Redesigning a helical minibinder against ribosome-binding factor A

The surface covered by this 83-residue minibinder spans the edge of a sheet, neighbouring helices and a proline-containing tail on Bacteroidota ribosome-binding factor A. All structures and binding effects described here are model predictions, not experimental findings.

Target sequence: MAAGSRQKKYSSLLQKDLSEIFQKQMANAFGKAFITITDVEVSPDLSFAKIYLSLMLSDKPSETLEMIRERKSEIRKHLGNRIGKQVRIVPEIAFFIDDTLEKASRMEDILSKLEIPPEEEEEEDDENNED

Starting binder: QQAEELEEMLEILLKVLAIILKDLAQLAEFIETVDDPDEAAQYAERFKVIREEYIKFLRIYKKAQRALKRVKKRKKKKKKKKQ

Computed backbone of the complex, before any changes:
């Protein structure tokens, strides 16, 4: 319980701080892409963090990821400036694409390919549809 | 099977909507706390763009919700006819 709680608190802190770095200090660094952090996985000793990203408004997400990876040292420097007085070691960070938003954006096409009943049997059914 | 696929879609879409909502809340906080009006305008412009993404995913979510409702109604009708 305590170890998992500590990792979760730290991962939430990292998510907030990294999100602010992307949105404020590096707002224009990655073209028009809006960088969303979908998950942060922190190692048990808090020395390493995997940062999962979804990239909105990016035409070429793989290229945007490489731009982010190329600036890892700069991003980590900003993180150190924010948390360096609070921790002894700023964690190593690595970035990965999470395809959750990409999957969600394609669901309209997937819905059109499913065999869904097209006609309603009743036009109004907005109450007491329990069972 | 179709119902299970639609339920999985709804779960993913709810997760996406929650993530985007957190991003919008953060941008709103930046707009209220930043001293520089040019920075505030920049955050407000991003807020508008990201809000449009939220609306797009909400429309997809509602479409999946209606599809699930139709699939469940068809199952009820098939069950009644077999009895």
């Amino acid at each position: 319980m305590a170890a998992g709680s500590r990792q979760k608190k730290y991962s939430s802190l990292l998510q907030k701080d990294l999100s602010e770095i992307f949105q404020k200090q590096m707002a224009n660094a990655f073209g028009k892409a809006f960088i969303t952090i979908t998950d942060v996985e922190v190692s048990p000793d808090l020395s390493f963090a995997k940062i999962y990203l979804s990239l909105m408004l990016s035409d070429k997400p793989s290229e945007t990821l490489e731009m982010i990876r190329e600036r890892k040292s700069e991003i980590r420097k900003h993180l150190g400036n924010r948390i360096g007085k609070q921790v002894r070691i700023v964690p190593e960070i690595a970035f990965f694409i999470d395809d959750t938003l990409e999957k969600a954006s394609r669901m309209e096409d997937i819905l059109s390919k499913l065999e869904i009943p097209p006609e309603e049997e009743e036009e109004e059914d907005d109450e007491n549809n329990e069972d | 099977q179709q119902a299970e696929e639609l339920e999985e879609m709804l779960e993913i879409l709810l997760k996406v909507l929650a993530i985007i909502l957190k991003d919008l809340a953060q941008l709103a906080e930046f707009i209220e706390t930043v001293d520089d009006p040019d920075e505030a305008a920049q955050y407000a412009e991003r807020f508008k763009v990201i809000r449009e993404e939220y609306i797009k995913f909400l429309r997809i979510y509602k479409k999946a919700q209606r599809a699930l409702k139709r699939v469940k109604k068809r199952k009820k009708k098939k069950k009644k006819k077999k009895q």

The binder's first helix lies against target F34, T36 and the helix running from T100 to L111. Its second helix passes target L57, A104 and E108 on the way to P117. Substitutions always refer to the binder and are made on the parent, the best design so far.

Round 1. R46M, F57L and K73R, all in the second helix, are predicted to weaken binding severely. No reliable complex emerges. Methionine cannot replace the hydrogen bond from binder R46 to the backbone of target A27, and leucine offers less surface than F57 to target A104 and S105. Either loss could matter.

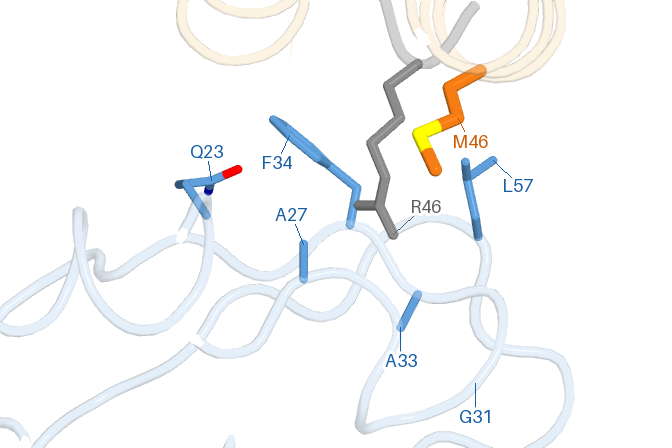
R46M near target A27, F34 and L57, with the old side chain gray, the new one orange and target residues blue. Dashes in these pictures mark polar contacts in a single prediction; a bond that most other predictions lack is treated as absent in the text.

Round 2. R46S, I50V and R74K leave predicted binding about the same. S46 trades the backbone hydrogen bond for contact with target F34, V50 touches target F34 and M56, and K74 lets go of target P117. The R46 hydrogen bond therefore looks dispensable.

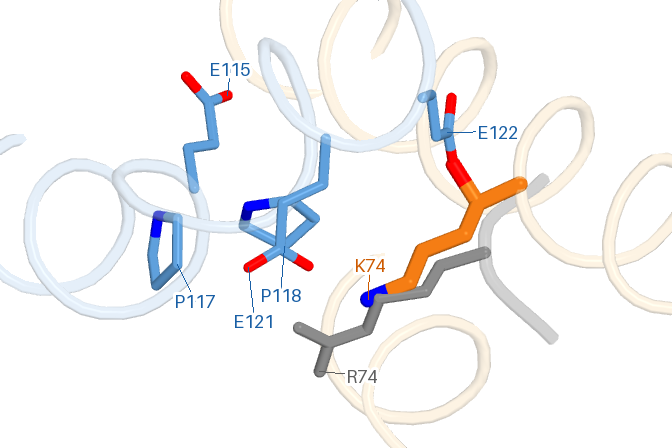
R74K with target P117, P118 and E121.

Round 3. With Q2H, Q42N and R70W, the prediction hardly moves. The binder gives up hydrogen bonds to target E115 and N28, and W70 fails to settle against target P117. These peripheral contacts seem to contribute little.

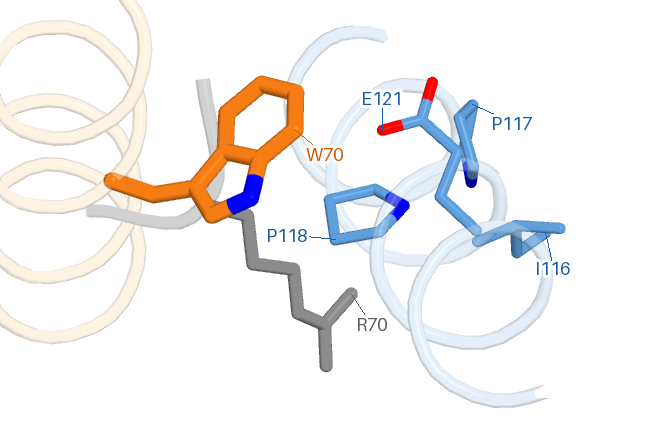
R70W with target I116, P117 and P118.

Round 4. Q2L, L6F and A64V come out level with the parent. L2 meets target L114, F6 spreads across target L111, L114 and I116, and V64 stays on target L111. Binder M9 and I60 lose some packing, perhaps offsetting the added nonpolar contact.

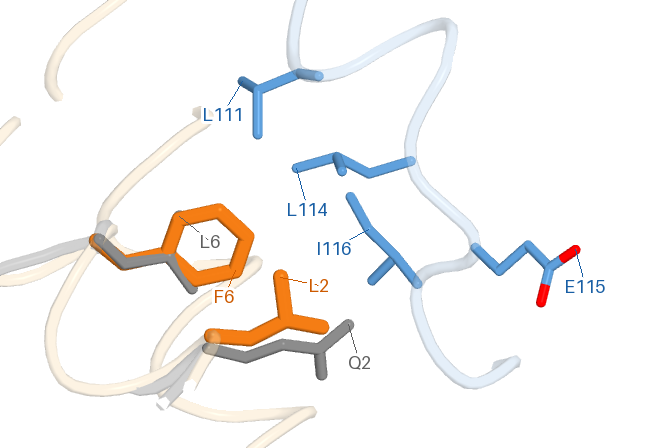
L6F and Q2L with target L111, L114 and I116.

Round 5. The modelled interface holds steady under I12V, K63Q and V71A. The shorter V12 still reaches target M107, while Q63 loses the salt bridge to target E108 and A71 withdraws from the tail. That charge pair appears to be optional.

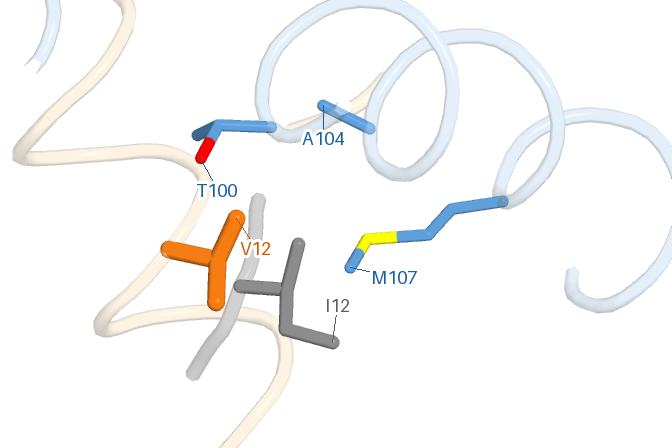
I12V with target T100, A104 and M107.

Round 6. I12V, V49T and K63L make no clear predicted difference. V12 again contacts target M107, and threonine, shaped much like valine, keeps position 49 on target L57. L63 only grazes target L111, so the salt bridge again goes without evident cost.

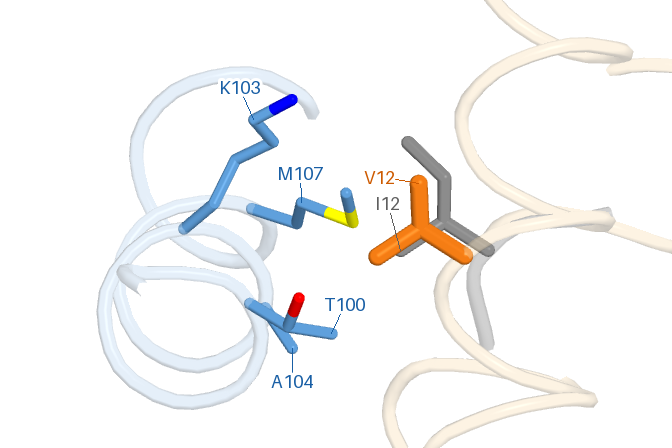
I12V with target K103, A104 and M107.

Round 7. D23S, Q26I and F30L, late in the first helix, are predicted to improve binding. Hydrogen bonds to target T36 and S19 disappear and L30 pulls back, but I26 now rests on target Q23 and F34. Binder I12 and I19 also gain contacts on the target helix starting at T100. Nonpolar cover for the F34 ring is a plausible benefit. This becomes the parent.

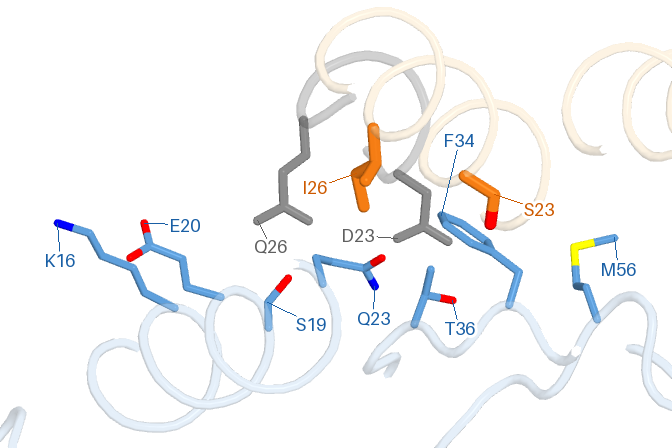
Q26I and D23S with target S19, Q23, F34 and T36.

Round 8. L6H, L13R and R74H fall far behind in the prediction. The model cannot place the binder with confidence. L6 and L13 had rested on target L114 and M107, and R74 on target P117. Putting polar or charged groups on the first helix's hydrophobic face is the likeliest problem.

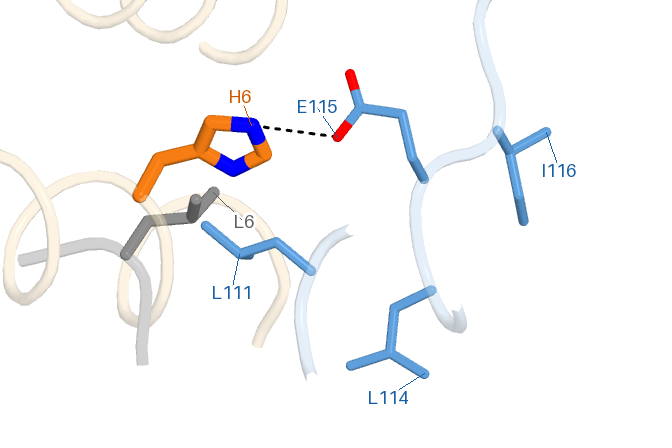
L6H with target L111, L114 and I116.

Round 9. F57Y, R59K and K73R have little effect on predicted binding. Y57 keeps an aromatic ring on target A104 and S105, though it loses target L101. K59 drops a salt bridge with target E108, and R73 reaches target E122. The site appears to accept tyrosine.

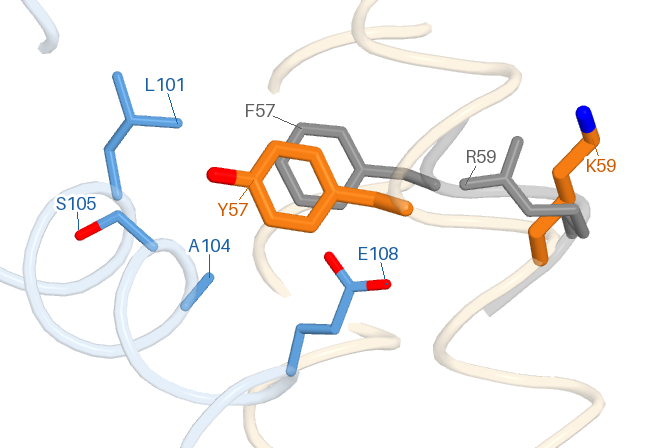
F57Y and R59K with target A104, S105 and E108.

Round 10. The modelled interface deteriorates with I26L, E53I and F57N. L26 keeps target Q23 and F34, and I53 adds contact with target M56. Small, polar N57, however, only brushes target A104, where phenylalanine also covered L101 and S105, making it the leading suspect.

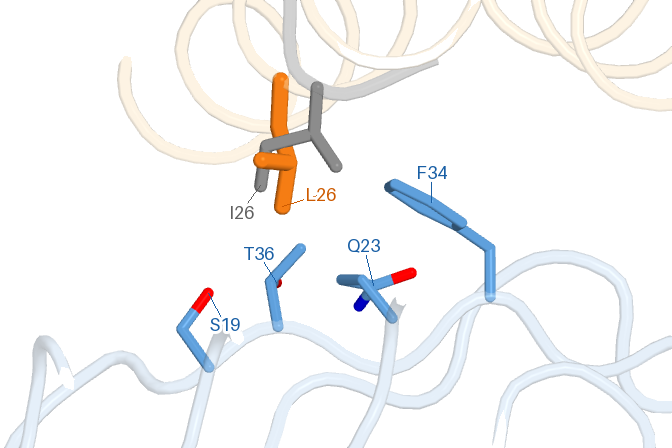
I26L with target Q23 and F34.

Round 11. E5P, F57I and I60L are predicted to impair binding. L60 preserves contact with target M107 and E108, but I57 scarcely reaches target A104, suggesting that hydrophobicity without a ring is insufficient there. Proline may also disturb the start of the first helix.

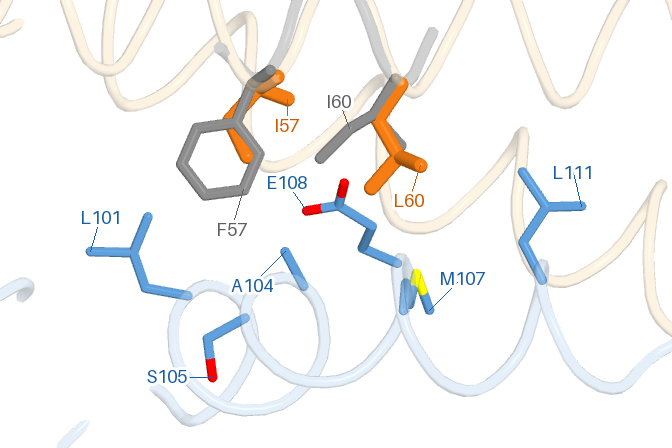
I60L and F57I with target A104, M107 and E108.

Round 12. L6I, I60L and K63Y finish even with the parent in the prediction. I6 stays on target L114, L60 extends to target L111, and Y63 touches that same leucine without the salt bridge. I60L is tolerated here, which points to the other substitutions in round 11.

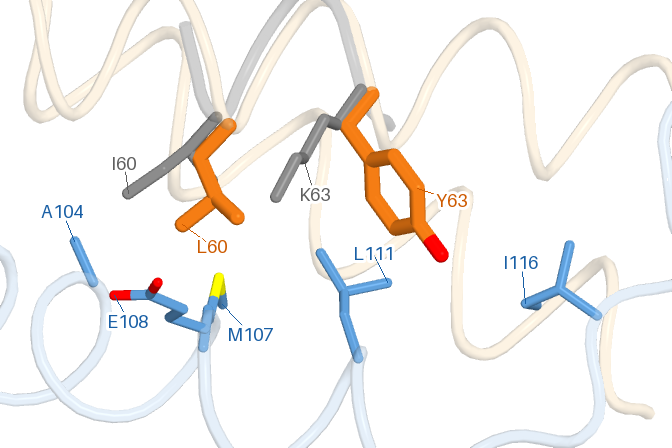
I60L and K63Y with target M107, E108 and L111.

Round 13. Predicted binding is essentially unchanged by S23D, I60L and R74A. The restored aspartate hydrogen-bonds to target T36 and S54, L60 keeps its partners, and even A74 contacts target P117. This suggests that round 7 owes more to position 26 or 30 than to serine.

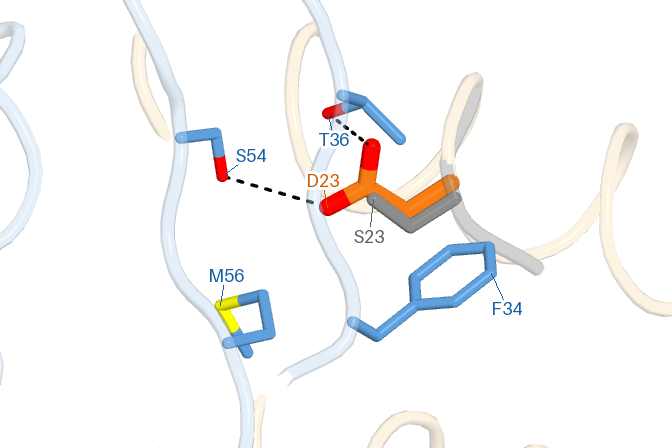
S23D with target F34, T36 and S54.

Round 14. V16W, S23Y and Y43Q are predicted to weaken binding sharply. No dependable binding arrangement is found. V16 had sat against target L101 and A104, and S23 against target F34, so large rings probably overcrowd one or both sites. Y43 had made only marginal contact.

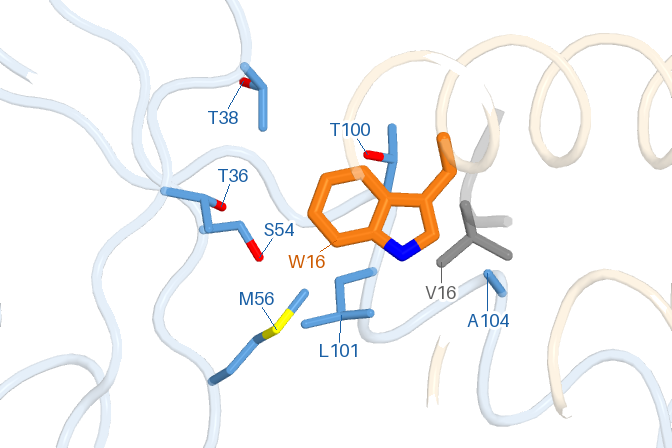
V16W with target T100, L101 and A104.

Round 15. Under Y43R, I50W and K77Q, the modelled interface deteriorates greatly. W50 touches target F34, T36, M56 and L101, R43 hydrogen-bonds to the backbone of target Q23, and Q77 stays clear. Yet binder I12 and I19 lose packing, and binder E29 approaches the like-charged target E20. Tryptophan may be wedging the first helix out of position.

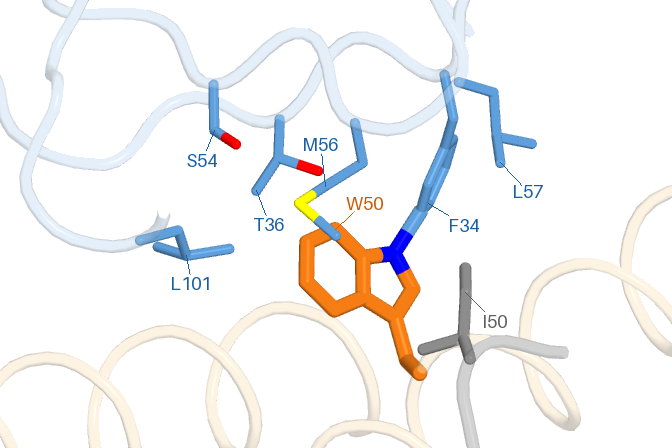
I50W with target F34, T36, M56 and L101.

Round 16. E5A, K15R and K56Y come out ahead in the prediction. K56 had no stable partner, whereas Y56 both lies against and hydrogen-bonds to target E108, a plausible source of the gain. A5 makes no steady contact, and R15 sits near the like-charged target K103, which does not explain an improvement. All three are carried forward.

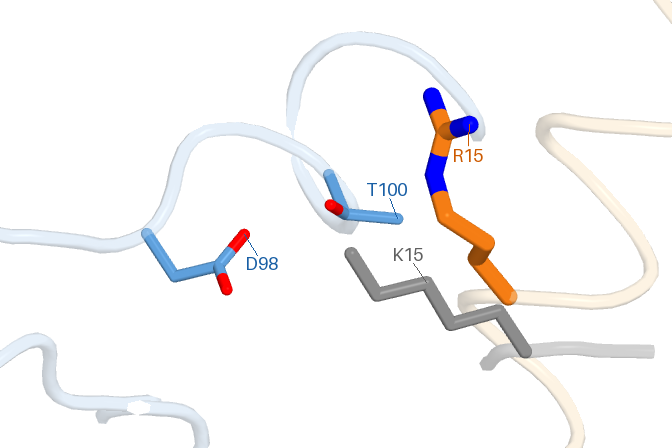
K15R with target D98 and T100.

Round 17. Q2L, V16G and I20L are predicted to strengthen binding. L2 replaces a hydrogen bond to target E115 with packing on target L114 and I116. G16 makes little contact, while L20 shifts from target M56 to L101, and binder L13 and I19 gain target A104 and L101, respectively. Removing the valine may let the helix sit closer. Q2L brought no net gain in round 4, so it may not be the driver. This is the new parent.

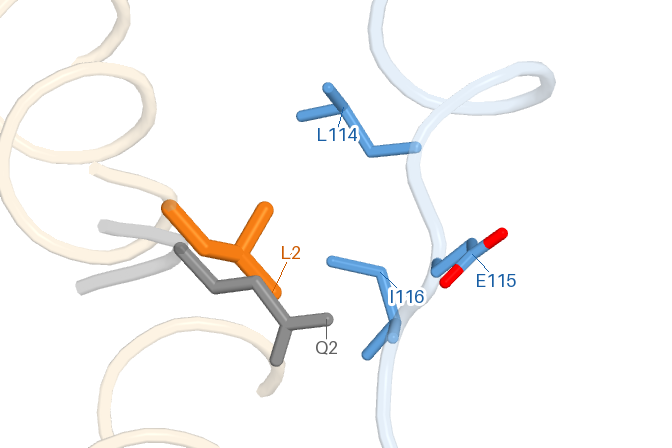
Q2L with target L114, E115 and I116.

Round 18. D35P, E52A and F57Y neither improve nor impair predicted binding appreciably. Loop position 35 and second-helix position 52 have no lasting target contact before or after. Y57 again covers target A104 and S105 in place of phenylalanine.

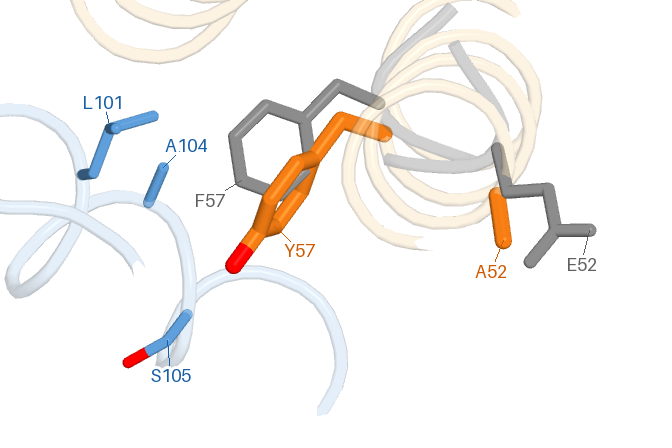
F57Y and E52A with target L101, A104 and S105.

Round 19. L20F, I50W and R70Y come out far behind in the prediction. The binder has no confidently modelled placement. L20 and I50 had fitted against target L101 and M56, where aromatic bulk probably crowds the interface, as round 15 suggests for W50. Tyrosine also removes the arginine that hydrogen-bonded to the backbone of target P117.

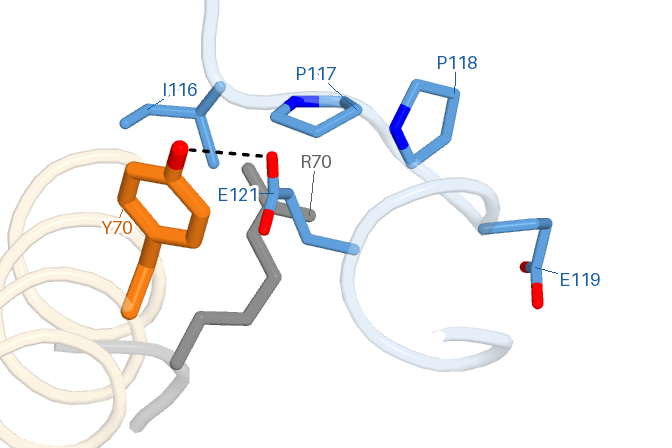
R70Y with target P117, P118 and E119.

The best design is the one from round 17, carrying Q2L, E5A, K15R, V16G, I20L, D23S, Q26I, F30L and K56Y. It comes out far ahead of the start in the prediction, with a confidently modelled interface.

Final binder: QLAEALEEMLEILLRGLAILLKSLAILAELIETVDDPDEAAQYAERFKVIREEYIYFLRIYKKAQRALKRVKKRKKKKKKKKQ

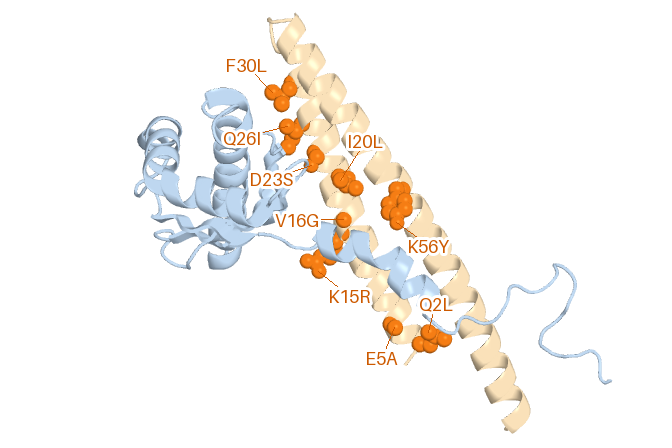
The final complex, with the target pale blue, the binder pale orange and side chains that differ from the start as orange spheres.

The predictions favor a continuous nonpolar face on the binder's first helix. Positions 2 and 6 cover target L114 and I116, positions 9, 12 and 13 cover the stretch from target K103 to L111, and positions 19 and 20 meet target L101. Position 16 suits a small residue, position 23 accepts serine or aspartate, and aliphatic residues at 26 and 27 suit target F34. On the second helix, the model favors isoleucine or valine at 50 against target M56, an aromatic ring at 57 over target A104 and S105, isoleucine or leucine at 60, and tyrosine at 56 beside target E108. Salt bridges to E108 and contacts from binder positions 70 and 74 seem to matter less.

Since substitutions always come in groups, individual assignments remain inferences. With that caveat, the predictions argue against polar or charged residues at 6 and 13, bulky rings at 16, 20, 23 and 50, and loss of the ring at 57.